# Reshaping a nanobody against a Klenkia terrae Imm1 protein

The target is an Imm1 family immunity protein from Klenkia terrae.

Target sequence: MSTGTDVTMTWDGDGDRDPLSAPTTTDLTAAIERLDGARWSLVTVHRADGDLVVGGSAARGLIVYADLGPGRCWTALGTDRAGEDEVELVAGGQPGNYPSRVVLGLDAAVAAAAAFLTTGSLAPEIGWEEN

Starting nanobody binder (both chains are numbered sequentially): QVQLQESGGGLVQAGGSLRLSCAASGRTDIIKMMAWFRQTPGKEREFVAAIILFIDATLYADSVKGRLTISRGNAKNTVSLQMNVLKPDDTAVYYCAASEGMFGPKYDYWGQGTQVTVSS

Folding the sequences together gives this model.
């Protein structure tokens, strides 16, 4: 169980890679809302028990995955769970072609990230694809 | 640890094709992304293409779109780079790389490289 002292948030953009210690859900929401697939395209929550990554653009679509340890990785599913249309998004500064089934809207991505920040768990209201 | 082994490099005439392969072994359960980079002498290593293994999302440098295609190989934890309509400018050492992160840009593991030489 994380004590909160080891929880950090990192992001891309402006070349600043300094972690934010003990981020709040307000901090995390603001960071995700700022993602534009250009200056800002990646936010990571680091906990002792795993990492959660949000990439893309708040306006165009977001990819969320959780790494809970070796062999325990999950990608969040959007509302079109079977969608295979490609969506072009920039995450981590790199353009990519993502299947629509893994593309989330802003509210879902924030919900997933906030649940992980506070509990270290996958948000139960979100679909998840095991890797 | 993770080890990466490239194969398929060689000498080819301009306009020709090659298929590179990279196989990952060891702790492969921690790898989320595999990629190809290339390097010519005196220059920095250049990103070519990547694939996010779990969702089959593909990423390409602008310079190679339409000519080079990354895909999963037949074997588990293997990726291929199909290289078509090769030009002398494609001459380089091609490196396989792997990341524990889904979106890079940090790549934690690197192969030894395989030489591709395109003659005019």
């Amino acid at each position: 169980m994380s004590t909160g002292t080891d929880v950090t948030m990192t992001w891309d953009g402006d070349g600043d890679r300094d972690p934010l210690s003990a981020p709040t859900t307000t901090d995390l929401t603001a960071a995700i809302e700022r993602l534009d697939g250009a200056r800002w395209s990646l936010v990571t929550v680091h906990r002792a028990d795993g990492d959660l990554v949000v990439g893309g653009s708040a306006a165009r679509g977001l990819i969320v995955y959780a790494d809970l340890g070796p062999g325990r990785c999950w990608t969040a599913l959007g509302t079109d769970r079977a969608g295979e249309d490609e969506v072009e998004l920039v995450a981590g500064g790199q353009p990519g072609n993502y299947p629509s089934r893994v593309v989330l809207g802003l509210d879902a991505a924030v919900a997933a990230a906030a649940a992980f920040l506070t509990t270290g768990s996958l948000a139960p209201e979100i679909g998840w694809e095991e890797n | 640890q993770v080890q990466l082994q490239e194969s398929g490099g060689g000498l080819v005439q301009a306009g020709g094709s090659l298929r590179l392969s990279c196989a990952a072994s060891g702790r492969t359960d921690i790898i989320k992304m595999m990629a190809w980079f290339r390097q010519t002498p005196g220059k920095e290593r250049e990103f070519v293409a990547a694939i996010i293994l779990f969702i089959d999302a593909t990423l390409y440098a602008d310079s190679v779109k339409g000519r080079l295609t990354i895909s999963r190989g037949n074997a588990k934890n293997t990726v291929s780079l199909q290289m078509n309509v090769l030009k002398p400018d494609d001459t380089a050492v091609y490196y396989c790389a792997a990341s524990e992160g889904m979106f890079g840009p940090k790549y934690d593991y690197w192969g030894q490289g395989t030489q591709v030489t395109v003659s005019s």

All structures and binding outcomes here are computed, and none has been tested by experiment.

## Candidate 1: p.Thr58Asp/p.Gly104Met

The starting design is the first template, meaning the best design so far. Its Thr58, in CDR2, hydrogen-bonds to target Asn97 through the backbone, while Gly104, in CDR3, has no stable contact.

Computed binding holds level, and the template stays. Asp58 keeps the backbone pairing and adds a hydrogen bond to Asn97, and Met104 reaches target Gly92. Repulsion between Asp58 and nearby target Glu86 may cancel these gains.

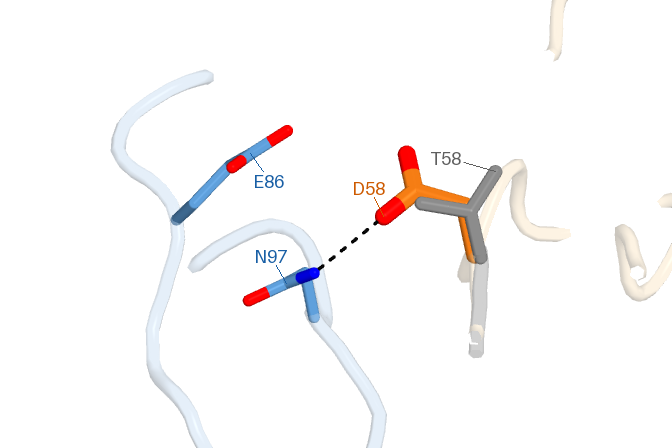
Binder p.Thr58Asp beside target Glu86 and Asn97, with the old side chain gray, the new one orange and target residues blue. Only one of the repeated predictions is pictured each time, with dashes for its possible hydrogen bonds; only those that persist from model to model count as bonds in the text.

## Candidate 2: p.Asp29Thr/p.Phe103Val

Binder Asp29, in CDR1, grazes target Pro70 and Gly71. Phe103, in CDR3, nestles among target Leu42, Val53, Ile63, Tyr65, Ala91 and Tyr98.

Computed binding falls sharply, and no reliable complex is predicted. Valine is probably too short to fill this hydrophobic pocket, although the CDR1 substitution could contribute.

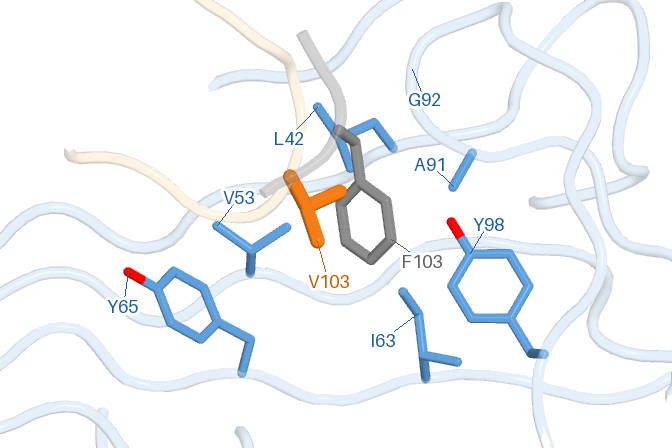
Binder p.Phe103Val with target Leu42, Val53, Ile63, Tyr65, Ala91 and Tyr98.

## Candidate 3: p.Arg27Lys/p.Phe103His

The binder's pocket residue, Phe103, changes together with CDR1 Arg27, which only brushes target Pro70.

There is no clear shift in computed binding, so the template remains. Lys27 makes no lasting contact, and His103 retains target Leu42, Tyr65 and Ala91. Although contacts thin out here and at binder Lys32 and Leu59, a flat ring seems able to preserve enough of the fit.

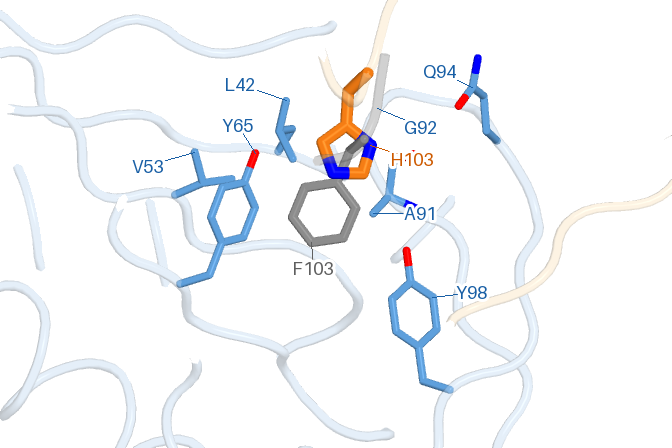
Binder p.Phe103His with target Leu42, Val53, Tyr65, Ala91 and Tyr98.

## Candidate 4: p.Arg27Tyr/p.Asp29Met/p.Lys32Tyr/p.Gly101Trp

Binder Arg27 and Asp29 skim the target around Pro70, and CDR3 Gly101 has no steady partner. Lys32, in CDR1, lies against target Tyr65 and forms a salt bridge with target Asp67.

Computed binding goes far down, leaving no trustworthy pose. Tyrosine cannot replace the salt bridge, and the added bulk may crowd the loops, but these effects cannot be separated.

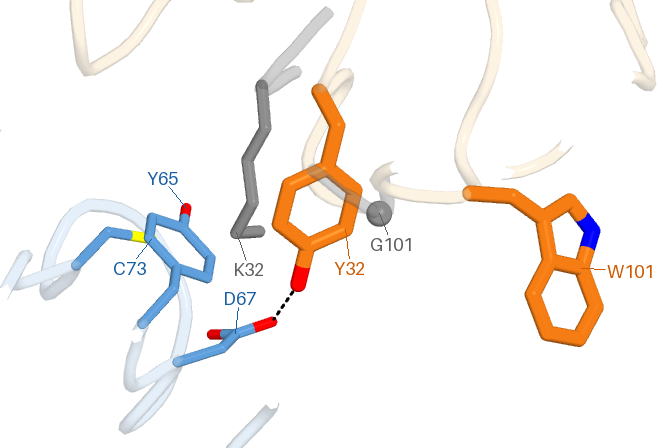
Binder p.Lys32Tyr/p.Gly101Trp with target Tyr65, Asp67 and Cys73.

## Candidate 5: p.Arg27Asn/p.Ile30Leu

Both substitutions lie in CDR1, where binder Arg27 grazes target Pro70 and Ile30 has no consistent contact.

The template stands, with computed binding essentially unchanged. Neither new residue engages the target, suggesting that these positions contribute little directly.

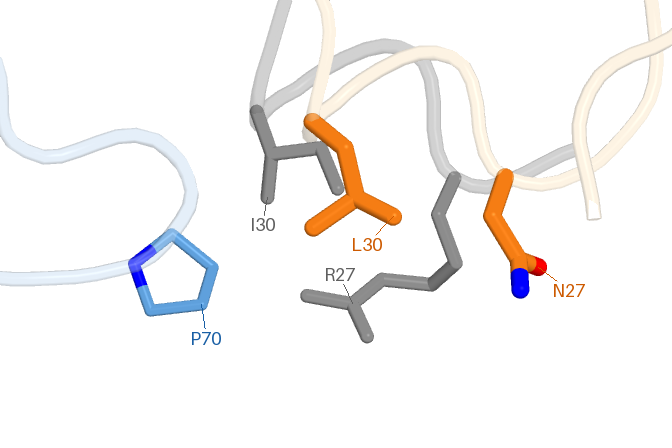
Binder p.Arg27Asn/p.Ile30Leu with target Pro70.

## Candidate 6: p.Ile52Tyr/p.Phe54His/p.Gly101Arg/p.Lys106Glu

In CDR2, binder Ile52 rests on target Tyr98 and Phe54 on target Asn131. Gly101 and Lys106, in CDR3, have no stable contacts.

Computed binding goes up, and all four substitutions enter the template. Tyr52 still meets Tyr98, while His54 keeps Asn131, adds target Cys73 and Tyr65, and hydrogen-bonds to the latter. Binder Ile55 shifts from target Thr75 to Tyr65, and binder Asp56 gains a salt bridge with target Arg101. The binder's own Arg101 and Glu106 find no partners. A better-seated CDR2 is a plausible cause, though no single substitution can be credited.

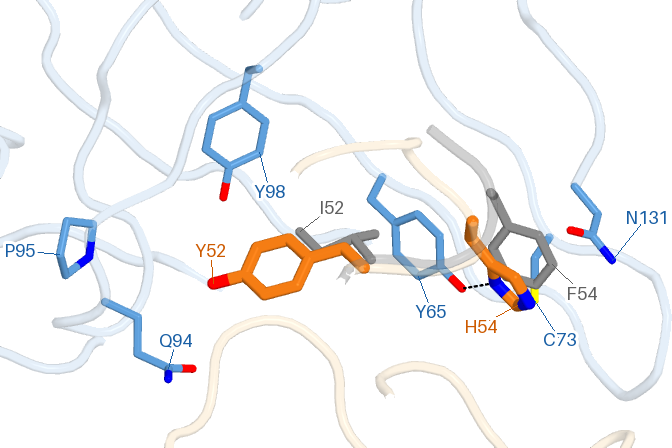
Binder p.Ile52Tyr/p.Phe54His with target Tyr65, Cys73, Tyr98 and Asn131.

## Candidate 7: p.Ala57Thr/p.Leu59Glu

In the template's CDR2, Ala57 sits against target Tyr98 and Leu59 against target Pro95.

This pair sends computed binding down and is discarded. Both contacts survive, and Thr57 adds a hydrogen bond to the backbone of target Asn97. However, binder Thr58 loses its backbone pairing with Asn97, and binder Asp56 loses its salt bridge. The more polar side chains may pull CDR2 out of alignment.

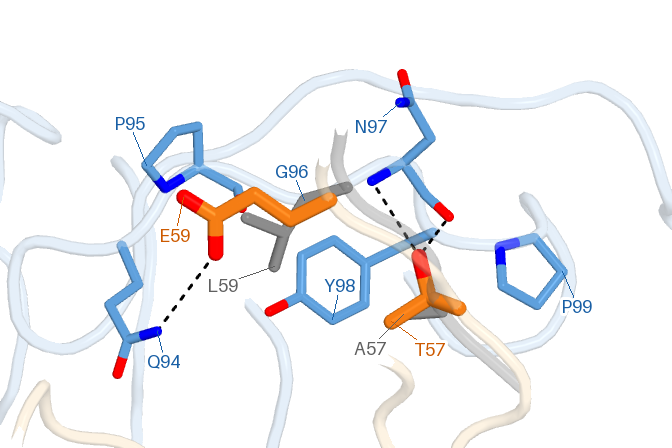
Binder p.Ala57Thr/p.Leu59Glu along target Gln94 to Pro99.

## Candidate 8: p.Tyr52Arg/p.Ala57Ser/p.Phe103Tyr/p.Gly104Pro

Binder Tyr52 and Ala57 both contact target Tyr98. Phe103 occupies the pocket, and Gly104 lightly touches target Gln94.

Computed binding drops, leaving the template in place. Arg52 and Ser57 hydrogen-bond to target Tyr98 and Asn97, respectively, Tyr103 stays in the pocket, and Pro104 remains marginal. Yet the bonds from binder Lys32 to target Asp67 and binder His54 to target Tyr65 disappear. The new polar contacts apparently fail to compensate.

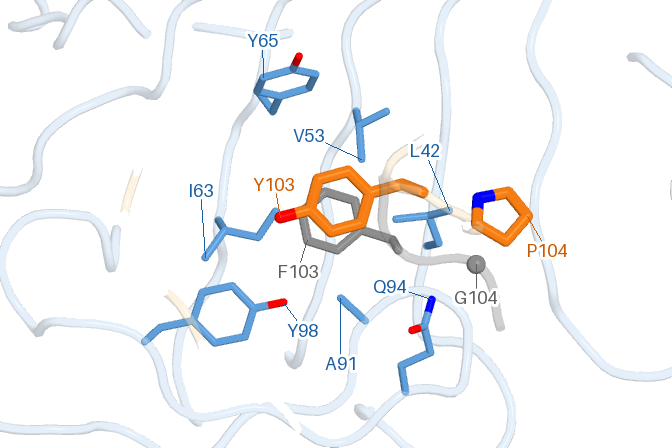
Binder p.Phe103Tyr/p.Gly104Pro with target Leu42, Val53, Ile63, Tyr65, Ala91 and Gln94.

## Candidate 9: p.Tyr52Met/p.Gly104Ala

Here binder Tyr52, which leans on target Tyr98, changes alongside Gly104, at the edge of target Gln94.

Computed binding rises steeply, making this the template. Met52 and Ala104 touch much the same surface as their predecessors, but binder Phe103 trades its Tyr98 contact for a backbone hydrogen bond to Gln94. Alanine may steady CDR3 by restricting its backbone. The contacts alone hardly explain so large a gain.

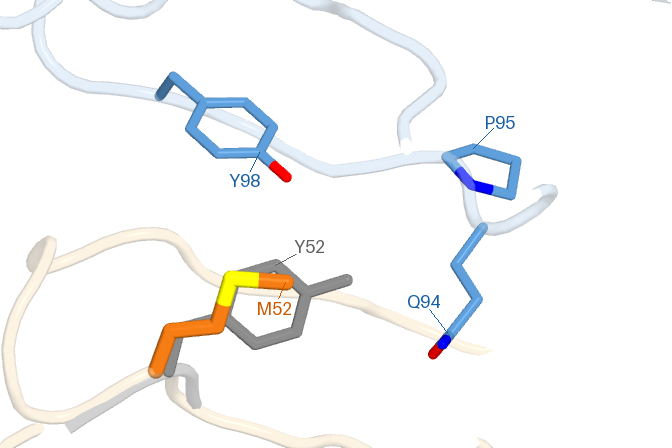
Binder p.Tyr52Met with target Gln94, Pro95 and Tyr98.

## Candidate 10: p.Met52Glu/p.His54Phe

Binder Met52 contacts target Tyr98. His54 lies against target Tyr65, Cys73 and Asn131, hydrogen-bonding to Tyr65.

A large fall in computed binding rules this candidate out. Glu52 loses hold of the target, perhaps because a carboxylate is a poor partner for an aromatic surface. Phe54 keeps histidine's neighbors but cannot supply its hydrogen bond, and the Phe103 backbone bond also goes. Either substitution could be responsible.

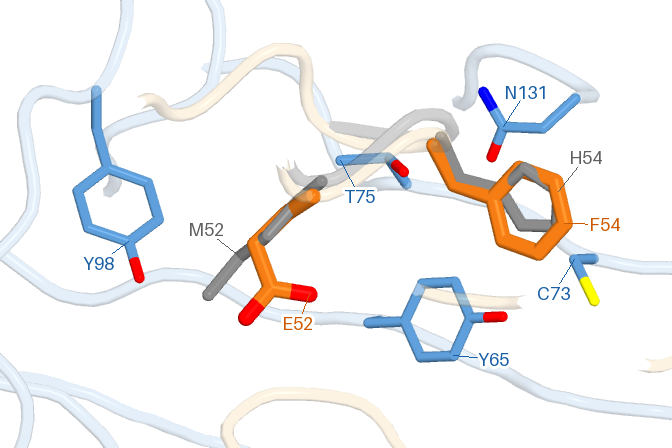
Binder p.Met52Glu/p.His54Phe with target Tyr65, Cys73, Tyr98 and Asn131.

## Candidate 11: p.Ala57Gly/p.Phe103Gly

Binder Ala57 touches target Tyr98, while Phe103 contacts target Leu42, Val53 and Ala91 and bonds through its backbone to Gln94.

Computed binding plunges, and no credible pose emerges. Removing both side chains probably empties the pocket and loosens the loops. As in candidate 2, loss of the ring is the leading suspect, though it is not tested alone.

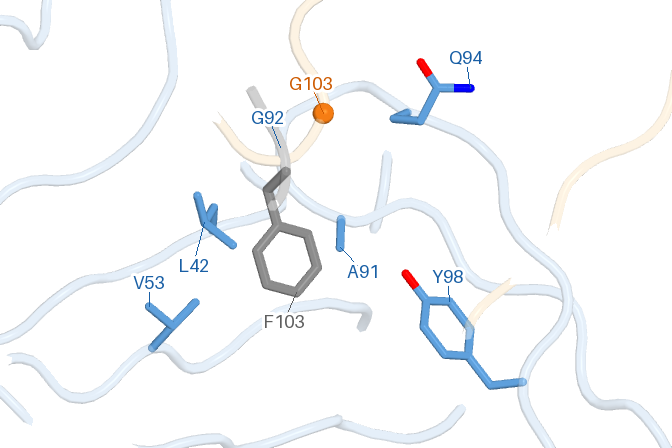
Binder p.Phe103Gly with target Leu42, Val53, Ala91, Gln94 and Tyr98.

## Candidate 12: p.Asp56Asn/p.Leu59Ala

Binder Asp56 forms a salt bridge with target Arg101 but also sits near negatively charged target Glu129. Leu59 rests on target Gln94.

The result is much lower computed binding, and the template is kept. Neutral Asn56 merely grazes target Asn97 and Pro99, Ala59 still reaches Gln94, and the Phe103 backbone bond is lost. The salt bridge may be worth more than relief from repulsion, although the shorter side chain at 59 could also matter.

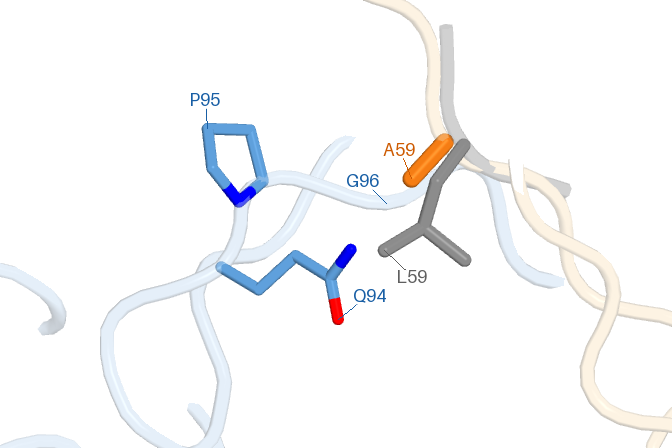
Binder p.Leu59Ala with target Gln94, Pro95 and Gly96.

## Candidate 13: p.Met33Ala/p.Met52Tyr

Binder Met33, in CDR1, has no steady target contact, whereas Met52 lies on target Tyr98.

Up goes computed binding, and both substitutions join the template. Ala33 makes no contact, and Tyr52 only brushes target Gln94 and Tyr98. Binder His54 gains a backbone hydrogen bond to target Asn131, and Leu59 extends over target Pro95 and Gly96, although the Phe103 backbone bond disappears. A smaller residue at 33 may let the loops settle. With tyrosine restored, methionine at 52 is evidently not essential.

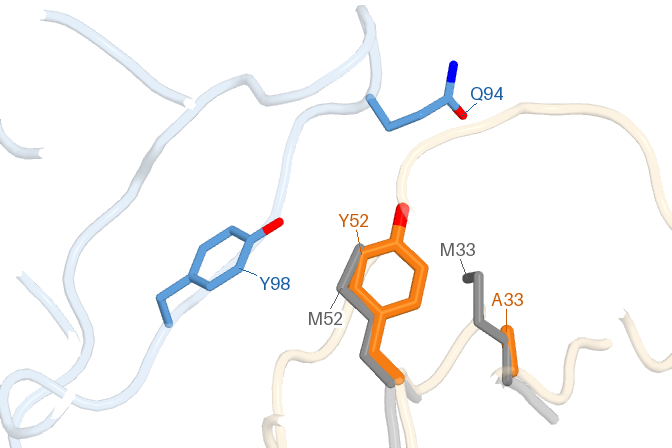
Binder p.Met33Ala/p.Met52Tyr with target Gln94 and Tyr98.

## Candidate 14: p.Thr58Ser/p.Leu59Val/p.Ala104Pro/p.Pro105Lys

Binder Thr58 bonds to target Asn97, and Leu59 covers target Gln94 to Gly96. In CDR3, Ala104 grazes Gln94 and Pro105 rests against it.

Computed binding declines, so none is retained. Ser58 preserves only the backbone pairing, Val59 reaches only Gln94, and Pro104 and Lys105 lose contact. Reduced coverage of this strand probably outweighs a new salt bridge between binder framework Lys65 and target Glu88.

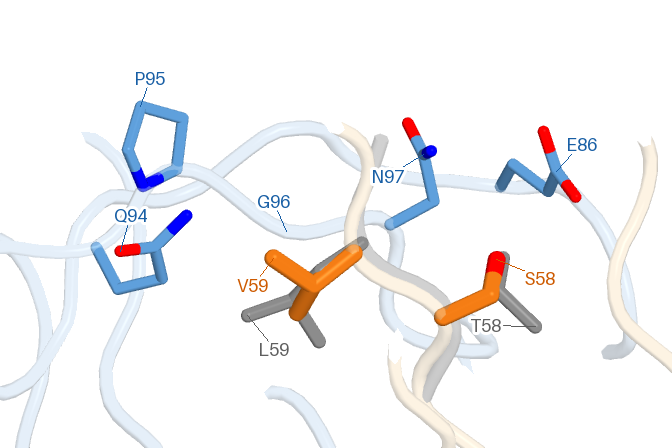
Binder p.Thr58Ser/p.Leu59Val with target Glu86 and Gln94 to Asn97.

## Candidate 15: p.Ala33Ile/p.Pro105Tyr

Binder Ala33 has no stable target contact, and Pro105 sits against target Gln94.

The template survives, as computed binding goes down heavily. Tyr105 touches target Gly93 and Gln94 and hydrogen-bonds to the Gly92 backbone, while Ile33 finds no partner. Binder His54 loses its backbone bond to target Asn131. Bulk at 33 or loss of proline's rigidity may disturb the loops, but the contacts do not explain the size of the drop.

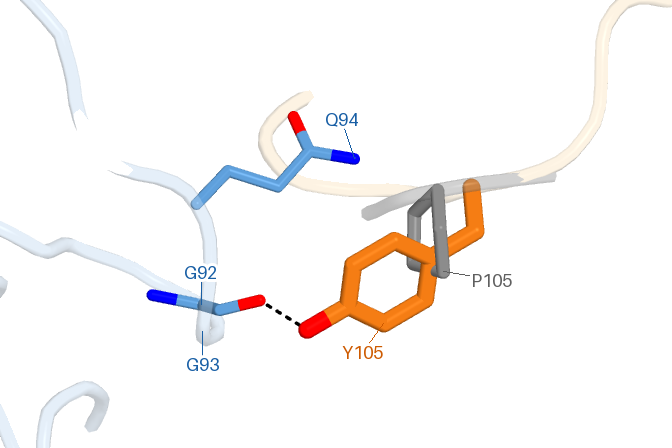
Binder p.Pro105Tyr with target Gly92, Gly93 and Gln94.

## Candidate 16: p.His54Ser/p.Ala104Leu

Binder His54 hydrogen-bonds to target Tyr65 and Asn131 and touches Cys73. Ala104 skims target Gln94.

Computed binding goes down, and the template is unchanged. Ser54 keeps only a contact with Asn131, while Leu104 remains peripheral. The Phe103 backbone bond returns, but binder Ile55 leaves target Tyr65 and the Asp56 salt bridge breaks. Serine seems too small to hold this part of CDR2 in place.

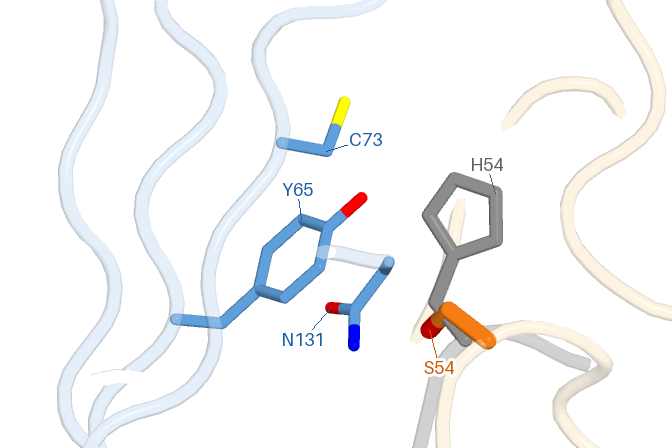
Binder p.His54Ser with target Tyr65, Cys73 and Asn131.

## What this target wants

Candidate 13 is the best design overall, with a confidently predicted interface and computed binding far above the start. It carries p.Met33Ala/p.Ile52Tyr/p.Phe54His/p.Gly101Arg/p.Gly104Ala/p.Lys106Glu.

Final sequence: QVQLQESGGGLVQAGGSLRLSCAASGRTDIIKAMAWFRQTPGKEREFVAAIYLHIDATLYADSVKGRLTISRGNAKNTVSLQMNVLKPDDTAVYYCAASERMFAPEYDYWGQGTQVTVSS

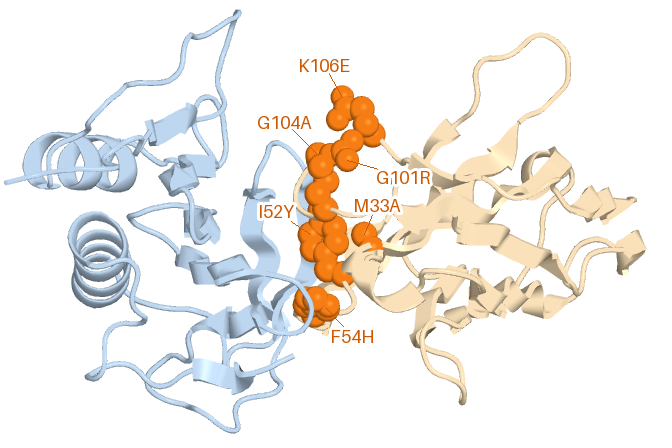
The final complex, with the target pale blue, the binder pale orange and side chains that differ from the start as orange spheres.

The predictions favor a ring at binder position 103, in the pocket formed by target Leu42, Val53, Ala91 and Tyr98. Phenylalanine serves, and histidine appears tolerated. Around target Tyr65, they favor binder His54, which both packs and hydrogen-bonds, flanked by hydrophobic Ile55 and Met102. They also favor keeping opposite charges paired: binder Lys32 with target Asp67, and binder Asp56 with target Arg101.

Along target Gln94 to Tyr98, the preferred binder has small Ala57, backbone pairing through Thr58, and nonpolar cover from Leu59 and Pro105. Alanine appears to suit binder positions 33 and 104, and methionine or tyrosine position 52.

Since substitutions always came in groups, each preference is an inference. The predictions argue against small residues at 103 or 54, acidic ones at 52 or 59, shortening Leu59, and adding hydrogen bonds at the expense of the existing backbone pairing and salt bridges.